# Side-chain swaps in a minibinder for a DUF4286 protein

The target is a DUF4286 domain-containing protein from an Acidobacteriota bacterium.

Target sequence: MLVYEVTVCLQYADEEAFRGFMTEAHIPDIVATGCFDQVSFQRLGEKHFRTQYQALHQEDLDRYLTQHAPQFREDFLKHFPGETEVERQVWTIEQSWS

Starting binder sequence: NARIEYLISEEGAEYLLSLSKDEAKDYIAEVAEELAENATKEEVRRFIRVFGRIVKEAEDEKKLADYPLDMYVKAALYLQDKFGMN

Backbone model:
Amino acid sequence: MLVYEVTVCLQYADEEAFRGFMTEAHIPDIVATGCFDQVSFQRLGEKHFRTQYQALHQEDLDRYLTQHAPQFREDFLKHFPGETEVERQVWTIEQSWS
Amino acid sequence: NARIEYLISEEGAEYLLSLSKDEAKDYIAEVAEELAENATKEEVRRFIRVFGRIVKEAEDEKKLADYPLDMYVKAALYLQDKFGMN
């Protein structure tokens, strides 16, 4: 089980516009790909956001990154060109408790 | 590297915007390949930020046709793939 983590720090982007784009279009469209079984969109204070996309298997993440991610990155860059700093990481879930 | 520093600078971005569409297309392709071969991941991240800001400012002032944004996006996507920034 893997977590694809995208952290976004807003430089010049309007925060309300960014939140609206993410919650109303970008993230819902990514969810619709069927590559992830859980997605959360989180905020760390002002202008600092994170989305965590949980994939059950490496194959699901690989399918997302090869078949879908380019179009979503293109759309993001067109909406916020040079207006954000983006970091991406992949986590392997070693263990979970509930 | 002085060449990389220029390419990722505001001056480098302004030079791109001074070119004709055909010249800019050739130039941005050369910049992207130079960065792919010789830049660090951090230098590529700076390029993506600086060029995007300059292109956005020029578009907001209604001084540009759509082609600089398209060229920037294509170069940025290519470099993100090369450096594992997907």

All structures and outcomes here are computed predictions, not experimental measurements.

## p.Asp81Pro

Asp81, in binder helix 5, forms a salt bridge with target Arg73. With proline there, the mutant ranks far worse than the starting design, which remains the template, meaning the best design so far. No reliable binding arrangement emerges. Proline removes the charge and probably distorts the helix too, since it lacks a backbone amide hydrogen.

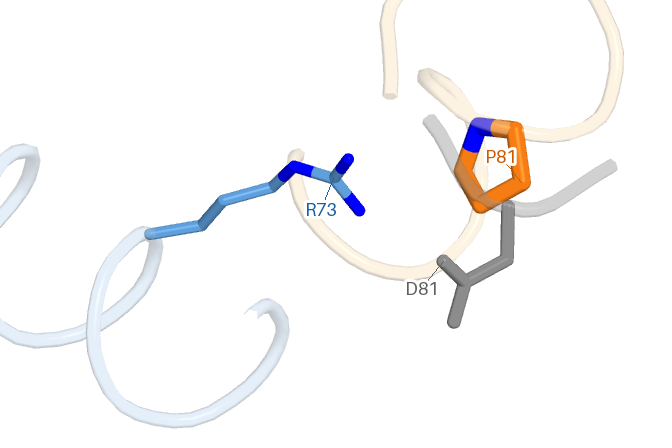
Binder swap p.Asp81Pro, with the old side chain in gray, the new one in orange and target Arg73 in blue. In every panel, a dashed line is a polar contact in that particular model; the description keeps to bonds found in a majority of the models.

## p.Phe83His

Histidine replaces Phe83, a binder helix 5 residue with no consistent target contact. The predicted effect is positive, and this mutant becomes the template. Histidine makes no lasting contact either, so the interface offers no explanation.

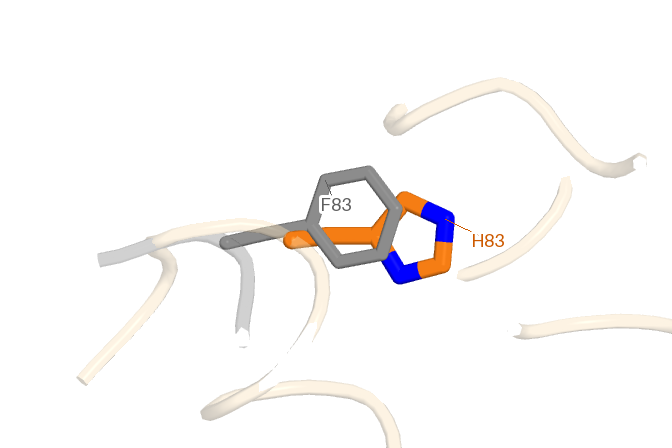
Binder swap p.Phe83His, with no target residue near enough to draw.

## p.Arg45Lys + p.Gln80Glu

Binder Arg45, in helix 4, pairs with target Glu87, while Gln80, in helix 5, hydrogen-bonds to target Arg73. With lysine and glutamate in their places, the mutant ranks better, and both swaps are kept.

Lys45 preserves the existing pairing. Glu80 forms salt bridges with target Arg73 and Arg88, and binder Leu77 gains a backbone hydrogen bond to that same Arg73. Placing an acid between arginines plausibly helps, though neither swap is tested alone.

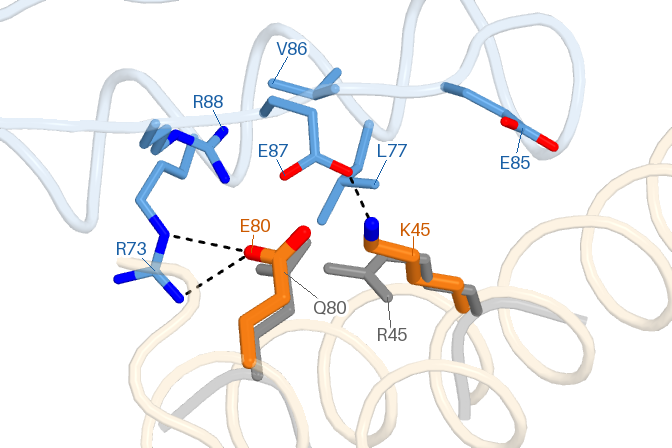
Swaps p.Arg45Lys + p.Gln80Glu near target Arg73, Glu85, Glu87 and Arg88.

## p.Asp81Glu

This swap lengthens binder Asp81, a partner of target Arg73, by one methylene group. It ranks worse than the template. The salt bridge survives, and binder Arg53 and Asn86 gain contacts with target Tyr12 and Arg73 respectively, but binder Leu77 loses its backbone hydrogen bond. The shorter acid may suit the local geometry better.

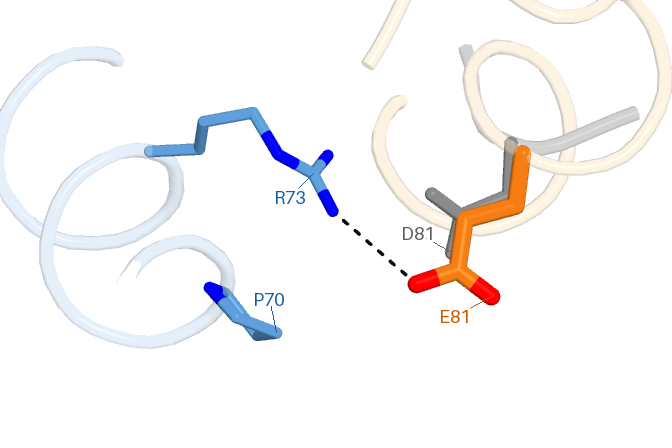
Swap p.Asp81Glu beside target Pro70 and Arg73.

## p.Tyr72Asn + p.Val73Asn + p.Glu80Tyr

In binder helix 5, Tyr72 rests on target Pro81 and hydrogen-bonds to the Gly82 backbone, Val73 lies against target Glu74, Leu77 and Lys78, and Glu80 bridges the target arginines. The first two become asparagine and the third tyrosine.

The predicted effect is strongly negative, and the binder cannot be placed with confidence. Losing nonpolar surface and charge together probably undermines this face of the helix, but the contributions cannot be separated.

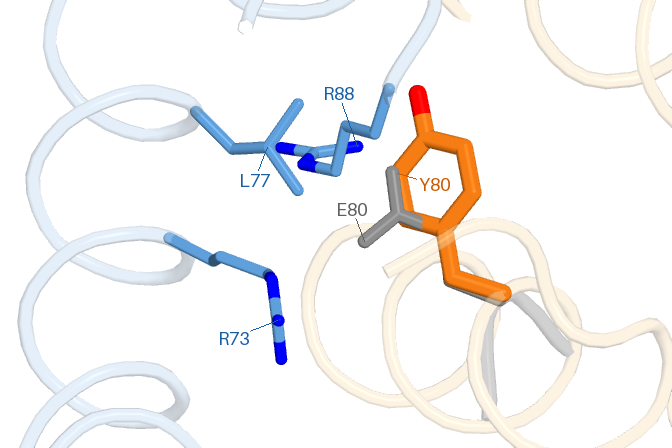
The p.Glu80Tyr swap with target Arg73, Leu77 and Arg88.

## p.Lys25Glu + p.Glu42Ser + p.Glu80Met

Binder Lys25, in helix 3, has no regular target partner; Glu42, in helix 4, sits near the like charge of target Glu87; and Glu80 pairs with target Arg73 and Arg88. Changed to glutamate, serine and methionine, they give a mutant that ranks far worse.

Neither Glu25 nor Ser42 engages the target, and Met80 only grazes target Arg88. Binder Asp70 gains a salt bridge to target Lys78, but binder Arg49 and Asp81 lose theirs, and binder Leu77 loses its hydrogen bond. Any relief of repulsion seems outweighed.

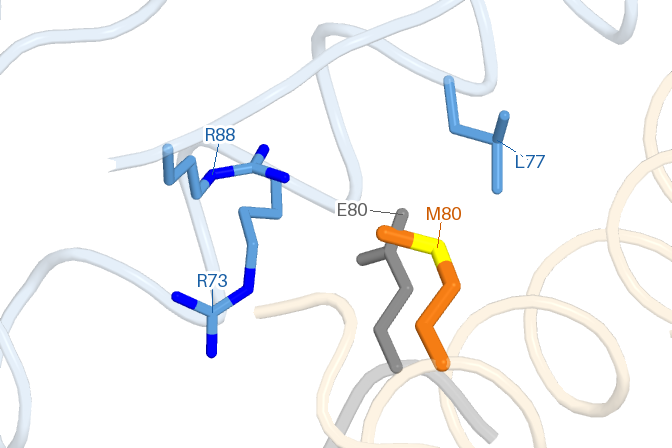
The p.Glu80Met swap facing target Arg73, Leu77 and Arg88.

## p.Arg49Tyr + p.Leu77Asn

Tyrosine replaces binder Arg49, which reaches from helix 4 to pair with target Glu85. Asparagine replaces binder Leu77, which nestles against target Arg73, Glu74 and Leu77. Together they have a large negative predicted effect.

Tyr49 leans on target Gln11 and Tyr12, while Asn77 hydrogen-bonds to target Arg73 and the Pro70 backbone. These new contacts apparently do not repay the lost packing and salt bridge, and either swap could be responsible.

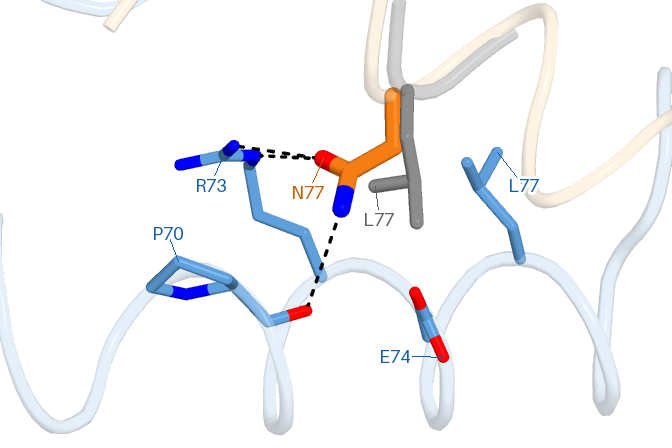
The p.Leu77Asn swap among target Pro70, Arg73, Glu74 and Leu77.

## p.Val73Lys

Binder Val73, seated against target Glu74, Leu77 and Lys78, becomes lysine. The mutant ranks far worse. Lysine forms a salt bridge with target Glu74 but no longer covers target Leu77. Despite its charged neighbours, this spot probably needs a compact nonpolar group.

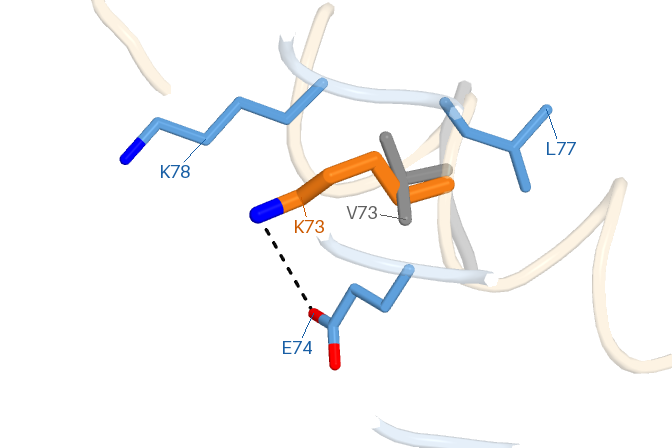
Swap p.Val73Lys against target Glu74, Leu77 and Lys78.

## p.Glu80Met

Here the only change is methionine for binder Glu80, the partner of target Arg73 and Arg88. The predicted effect is strongly negative. Methionine merely brushes the target, and binder Leu77 and Asp81 lose their polar links to target Arg73. The glutamate may hold that arginine in position for its neighbours.

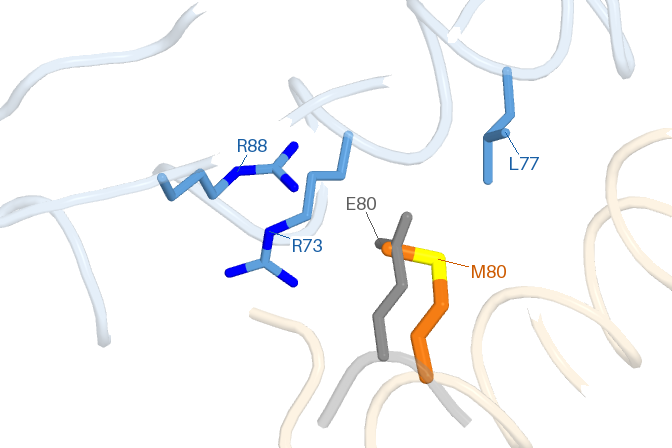
Swap p.Glu80Met near target Arg73, Leu77 and Arg88.

## p.Gly12Ala + p.Lys25Glu + p.Arg53Ile

Binder Gly12, in helix 2, and Lys25 make no persistent target contact, whereas Arg53, in helix 4, rests on target Tyr12. With alanine, glutamate and isoleucine respectively, the mutant ranks better and becomes the template.

Ile53 keeps the contact with target Tyr12 and adds Gly82 and Glu83, although binder Arg49 loses its salt bridge. Broader packing may help, as may alanine's preference for helices, but the gain belongs to the set.

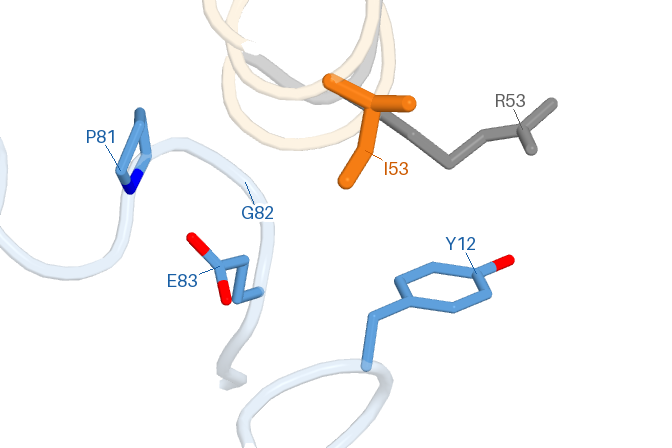
The p.Arg53Ile swap beside target Tyr12, Pro81, Gly82 and Glu83.

## p.Glu80Tyr + p.Asp81Gln

Binder Glu80 and Asp81 both pair with target Arg73, and the former also with target Arg88. Exchanging them for tyrosine and glutamine has a large negative predicted effect. Tyr80 settles on target Leu77, Gln81 finds no steady partner, and binder Leu77 loses its hydrogen bond. Aromatic packing seems a poor substitute for matching the arginines' charge.

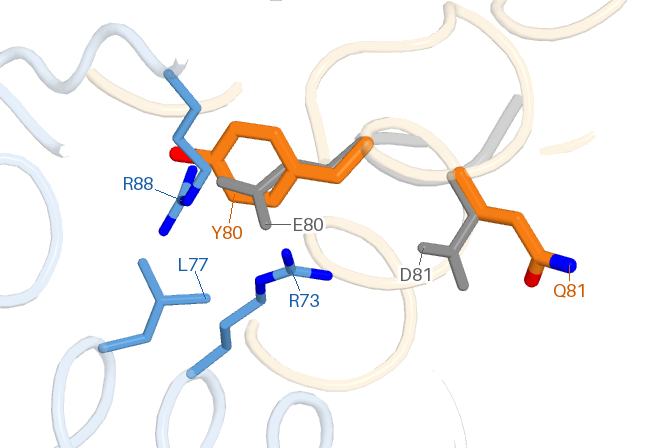
Swaps p.Glu80Tyr + p.Asp81Gln with target Arg73, Leu77 and Arg88.

## p.Ala76Val

Ala76, in binder helix 5, only just reaches target Leu77. The valine mutant ranks better and is carried forward. Val76 now sits against that leucine, while binder Leu77 gives up its contact with target Glu74. The extra methyl groups probably fill a small nonpolar gap.

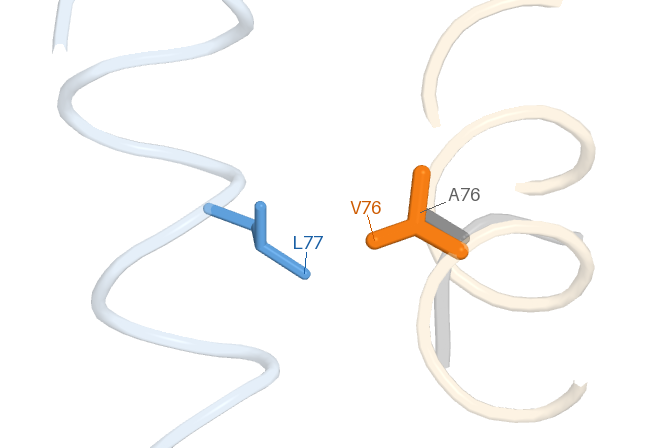
Swap p.Ala76Val next to target Leu77.

## p.Met85Glu

Met85, in a loop at the binder's C-terminal end, makes a backbone hydrogen bond to target Arg88. With glutamate there, the predicted effect is strongly negative. That bond disappears, as does a salt bridge the template now has between binder Lys45 and target Glu85. The side chain may influence how the loop lies, so even a backbone contact can depend on it.

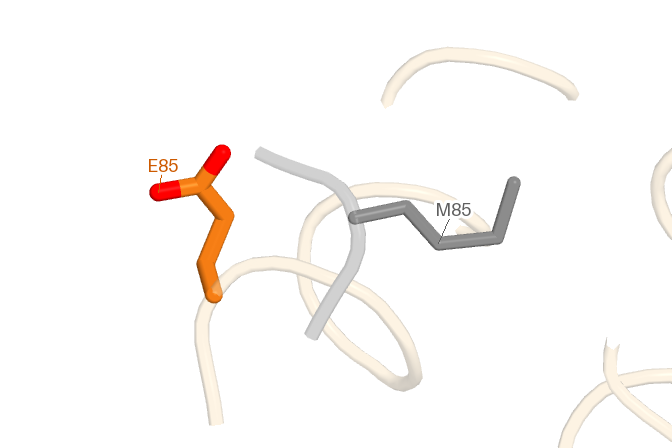
Swap p.Met85Glu, with the old binder overlaid on the new pose and no target residue near enough to draw.

## p.Leu77Glu

Binder Leu77 lies against target Arg73 and Leu77, with a backbone hydrogen bond to the arginine. Replacing it with glutamate gives a mutant that ranks far worse. The new acid meets target Glu74, and binder Glu80 and Asp81 both lose their bridges to target Arg73. Charge repulsion probably compounds the loss of leucine's nonpolar surface.

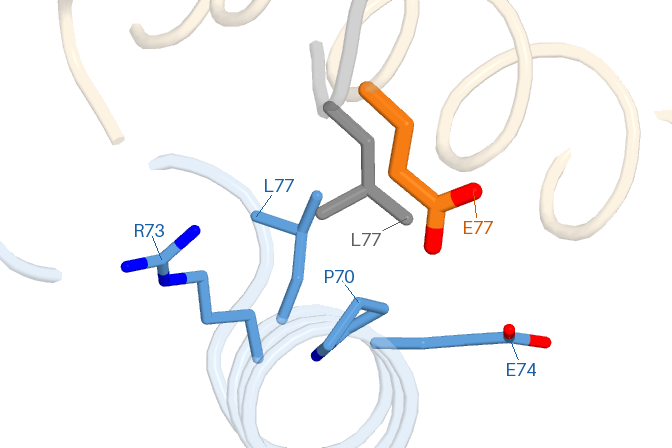
Swap p.Leu77Glu amid target Pro70, Arg73, Glu74 and Leu77.

## p.Arg49Ile

Binder Arg49, which now leans on target Tyr12, becomes isoleucine. The predicted effect is roughly neutral, and the template keeps arginine. Ile49 skims target Gln11, Tyr12, Gly82 and Thr84, while binder Lys45 gains packing against target Glu85. Arginine's charge appears dispensable in this template.

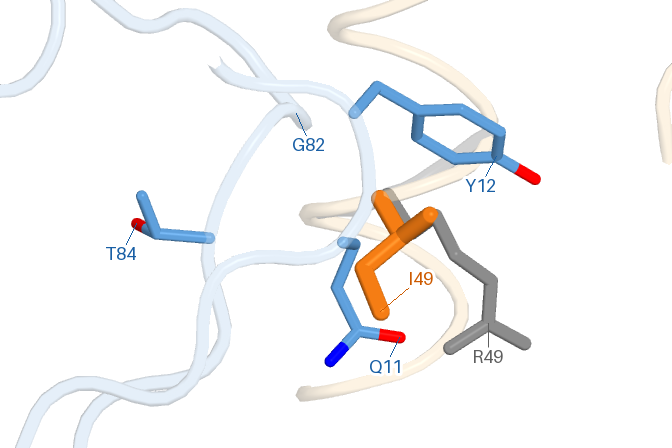
Swap p.Arg49Ile near target Gln11, Tyr12, Gly82 and Thr84.

## p.Gly52Arg + p.Tyr72Phe + p.Glu80Phe

Gly52, in binder helix 4, lightly contacts target Pro81 and Gly82, the pair that binder Tyr72 engages, while binder Glu80 bridges the target arginines. With arginine at 52 and phenylalanine at 72 and 80, the mutant ranks far worse and yields no dependable complex. Crowding at 52, the missing tyrosine hydroxyl and the lost acid could each contribute.

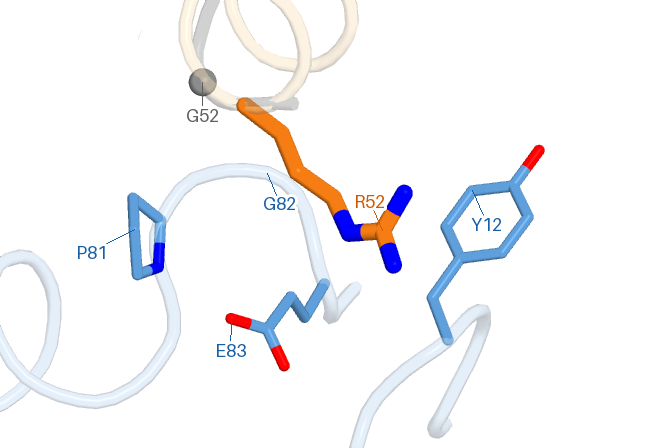
The p.Gly52Arg swap, overlaid on the earlier design's pose, with target Tyr12, Pro81, Gly82 and Glu83.

## p.Glu80Leu

Leucine takes the place of binder Glu80, opposite target Arg73 and Arg88. The predicted effect is large and negative. Leu80 makes no lasting contact. Binder Leu77 regains target Glu74, but binder Leu77, Asp81 and Met85 all lose their polar links to the arginines, suggesting a network organized around the glutamate.

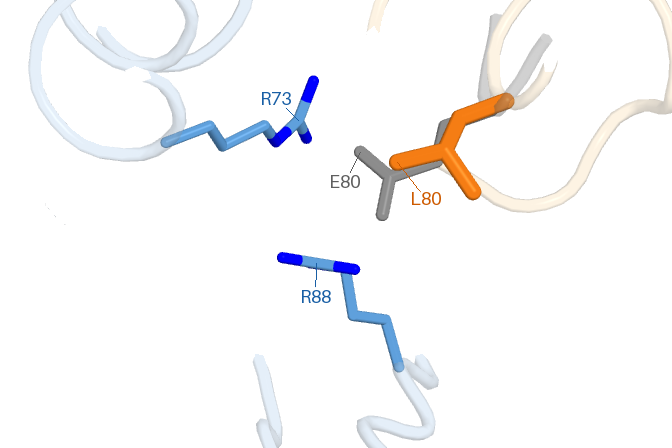
Swap p.Glu80Leu opposite target Arg73 and Arg88.

## p.Glu80Met in the template carrying Val76

Binder Glu80 still pairs with target Arg73 and Arg88 when methionine is tried in this later template. The mutant again ranks far worse. Met80 makes only glancing contacts, binder Lys45 and Asp81 lose salt bridges, and binder Leu77 loses its hydrogen bond. Added packing by binder Leu77 and Asn86 apparently cannot replace the missing charge.

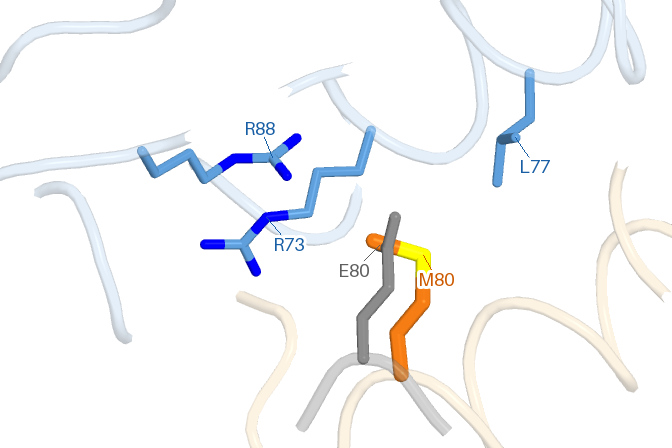
Swap p.Glu80Met alongside target Arg73, Leu77 and Arg88.

## p.Gly52Phe

Phenylalanine replaces binder Gly52, which grazes target Pro81 and Gly82. The predicted effect is strongly negative. The ring lies against target Gln11, Tyr12, Gly82 and Glu83, and binder Val55 reaches target Pro81. However, binder Arg49 and Ile53 leave target Tyr12, and binder Lys45 loses target Glu85. The added bulk probably displaces helix 4 from a better fit.

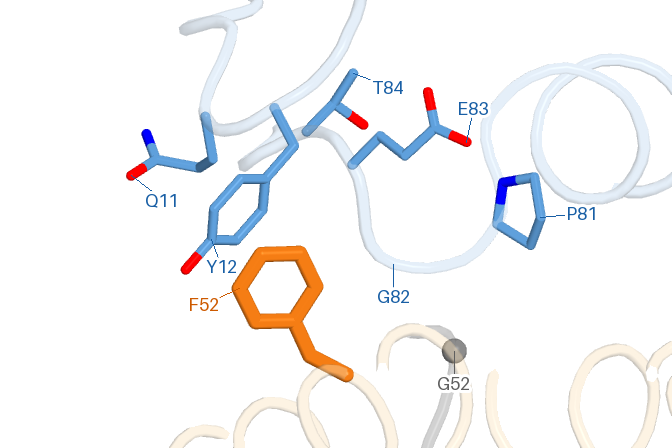
Swap p.Gly52Phe with target Gln11, Tyr12 and Pro81 through Thr84.

## The resulting design

The best design is the template established by p.Ala76Val. It carries p.Gly12Ala + p.Lys25Glu + p.Arg45Lys + p.Arg53Ile + p.Ala76Val + p.Gln80Glu + p.Phe83His, ranks far better than the start, and has a confidently predicted interface.

Final binder sequence: NARIEYLISEEAAEYLLSLSKDEAEDYIAEVAEELAENATKEEVKRFIRVFGIIVKEAEDEKKLADYPLDMYVKAVLYLEDKHGMN

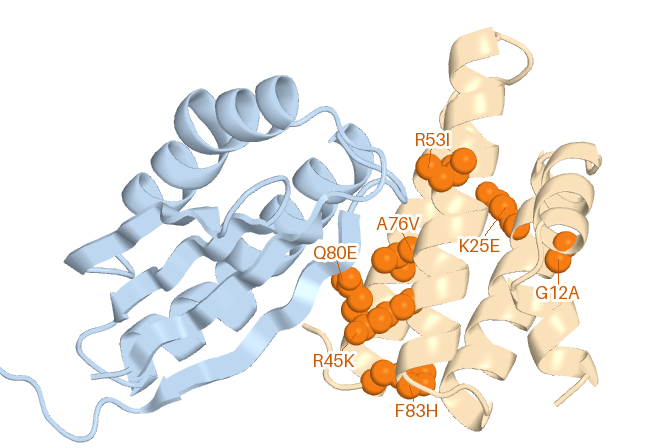
The whole final complex, with the target pale blue, the binder pale orange and side chains that differ from the start as orange spheres.

## What this target wants from a binder

The predictions favor acids facing target Arg73 and Arg88: glutamate at binder position 80, where every replacement of it ranks far worse, and aspartate at 81. Beside them, they favor nonpolar binder residues Val73, Val76 and Leu77 around target Leu77, and methionine over glutamate at binder position 85.

The target's Pro81 to Glu83 loop and Tyr12 are met by binder Arg49, Ile53, Lys56, Leu69 and Tyr72, with glycine at 52 apparently leaving room. Binder Lys45 pairs with target Glu85 and Glu87, binder Lys56 with target Glu83, and binder Asp70 with target Lys78. Most of these contacts are not tested individually, and position 49 tolerates isoleucine.

For predicted binding, the changes to avoid in the binder are neutralizing position 80, putting proline or a longer acid at 81, adding charge at 73 or 77, and adding bulk at 52. The predictions tend to favor a new contact when the network around the target's arginines survives it.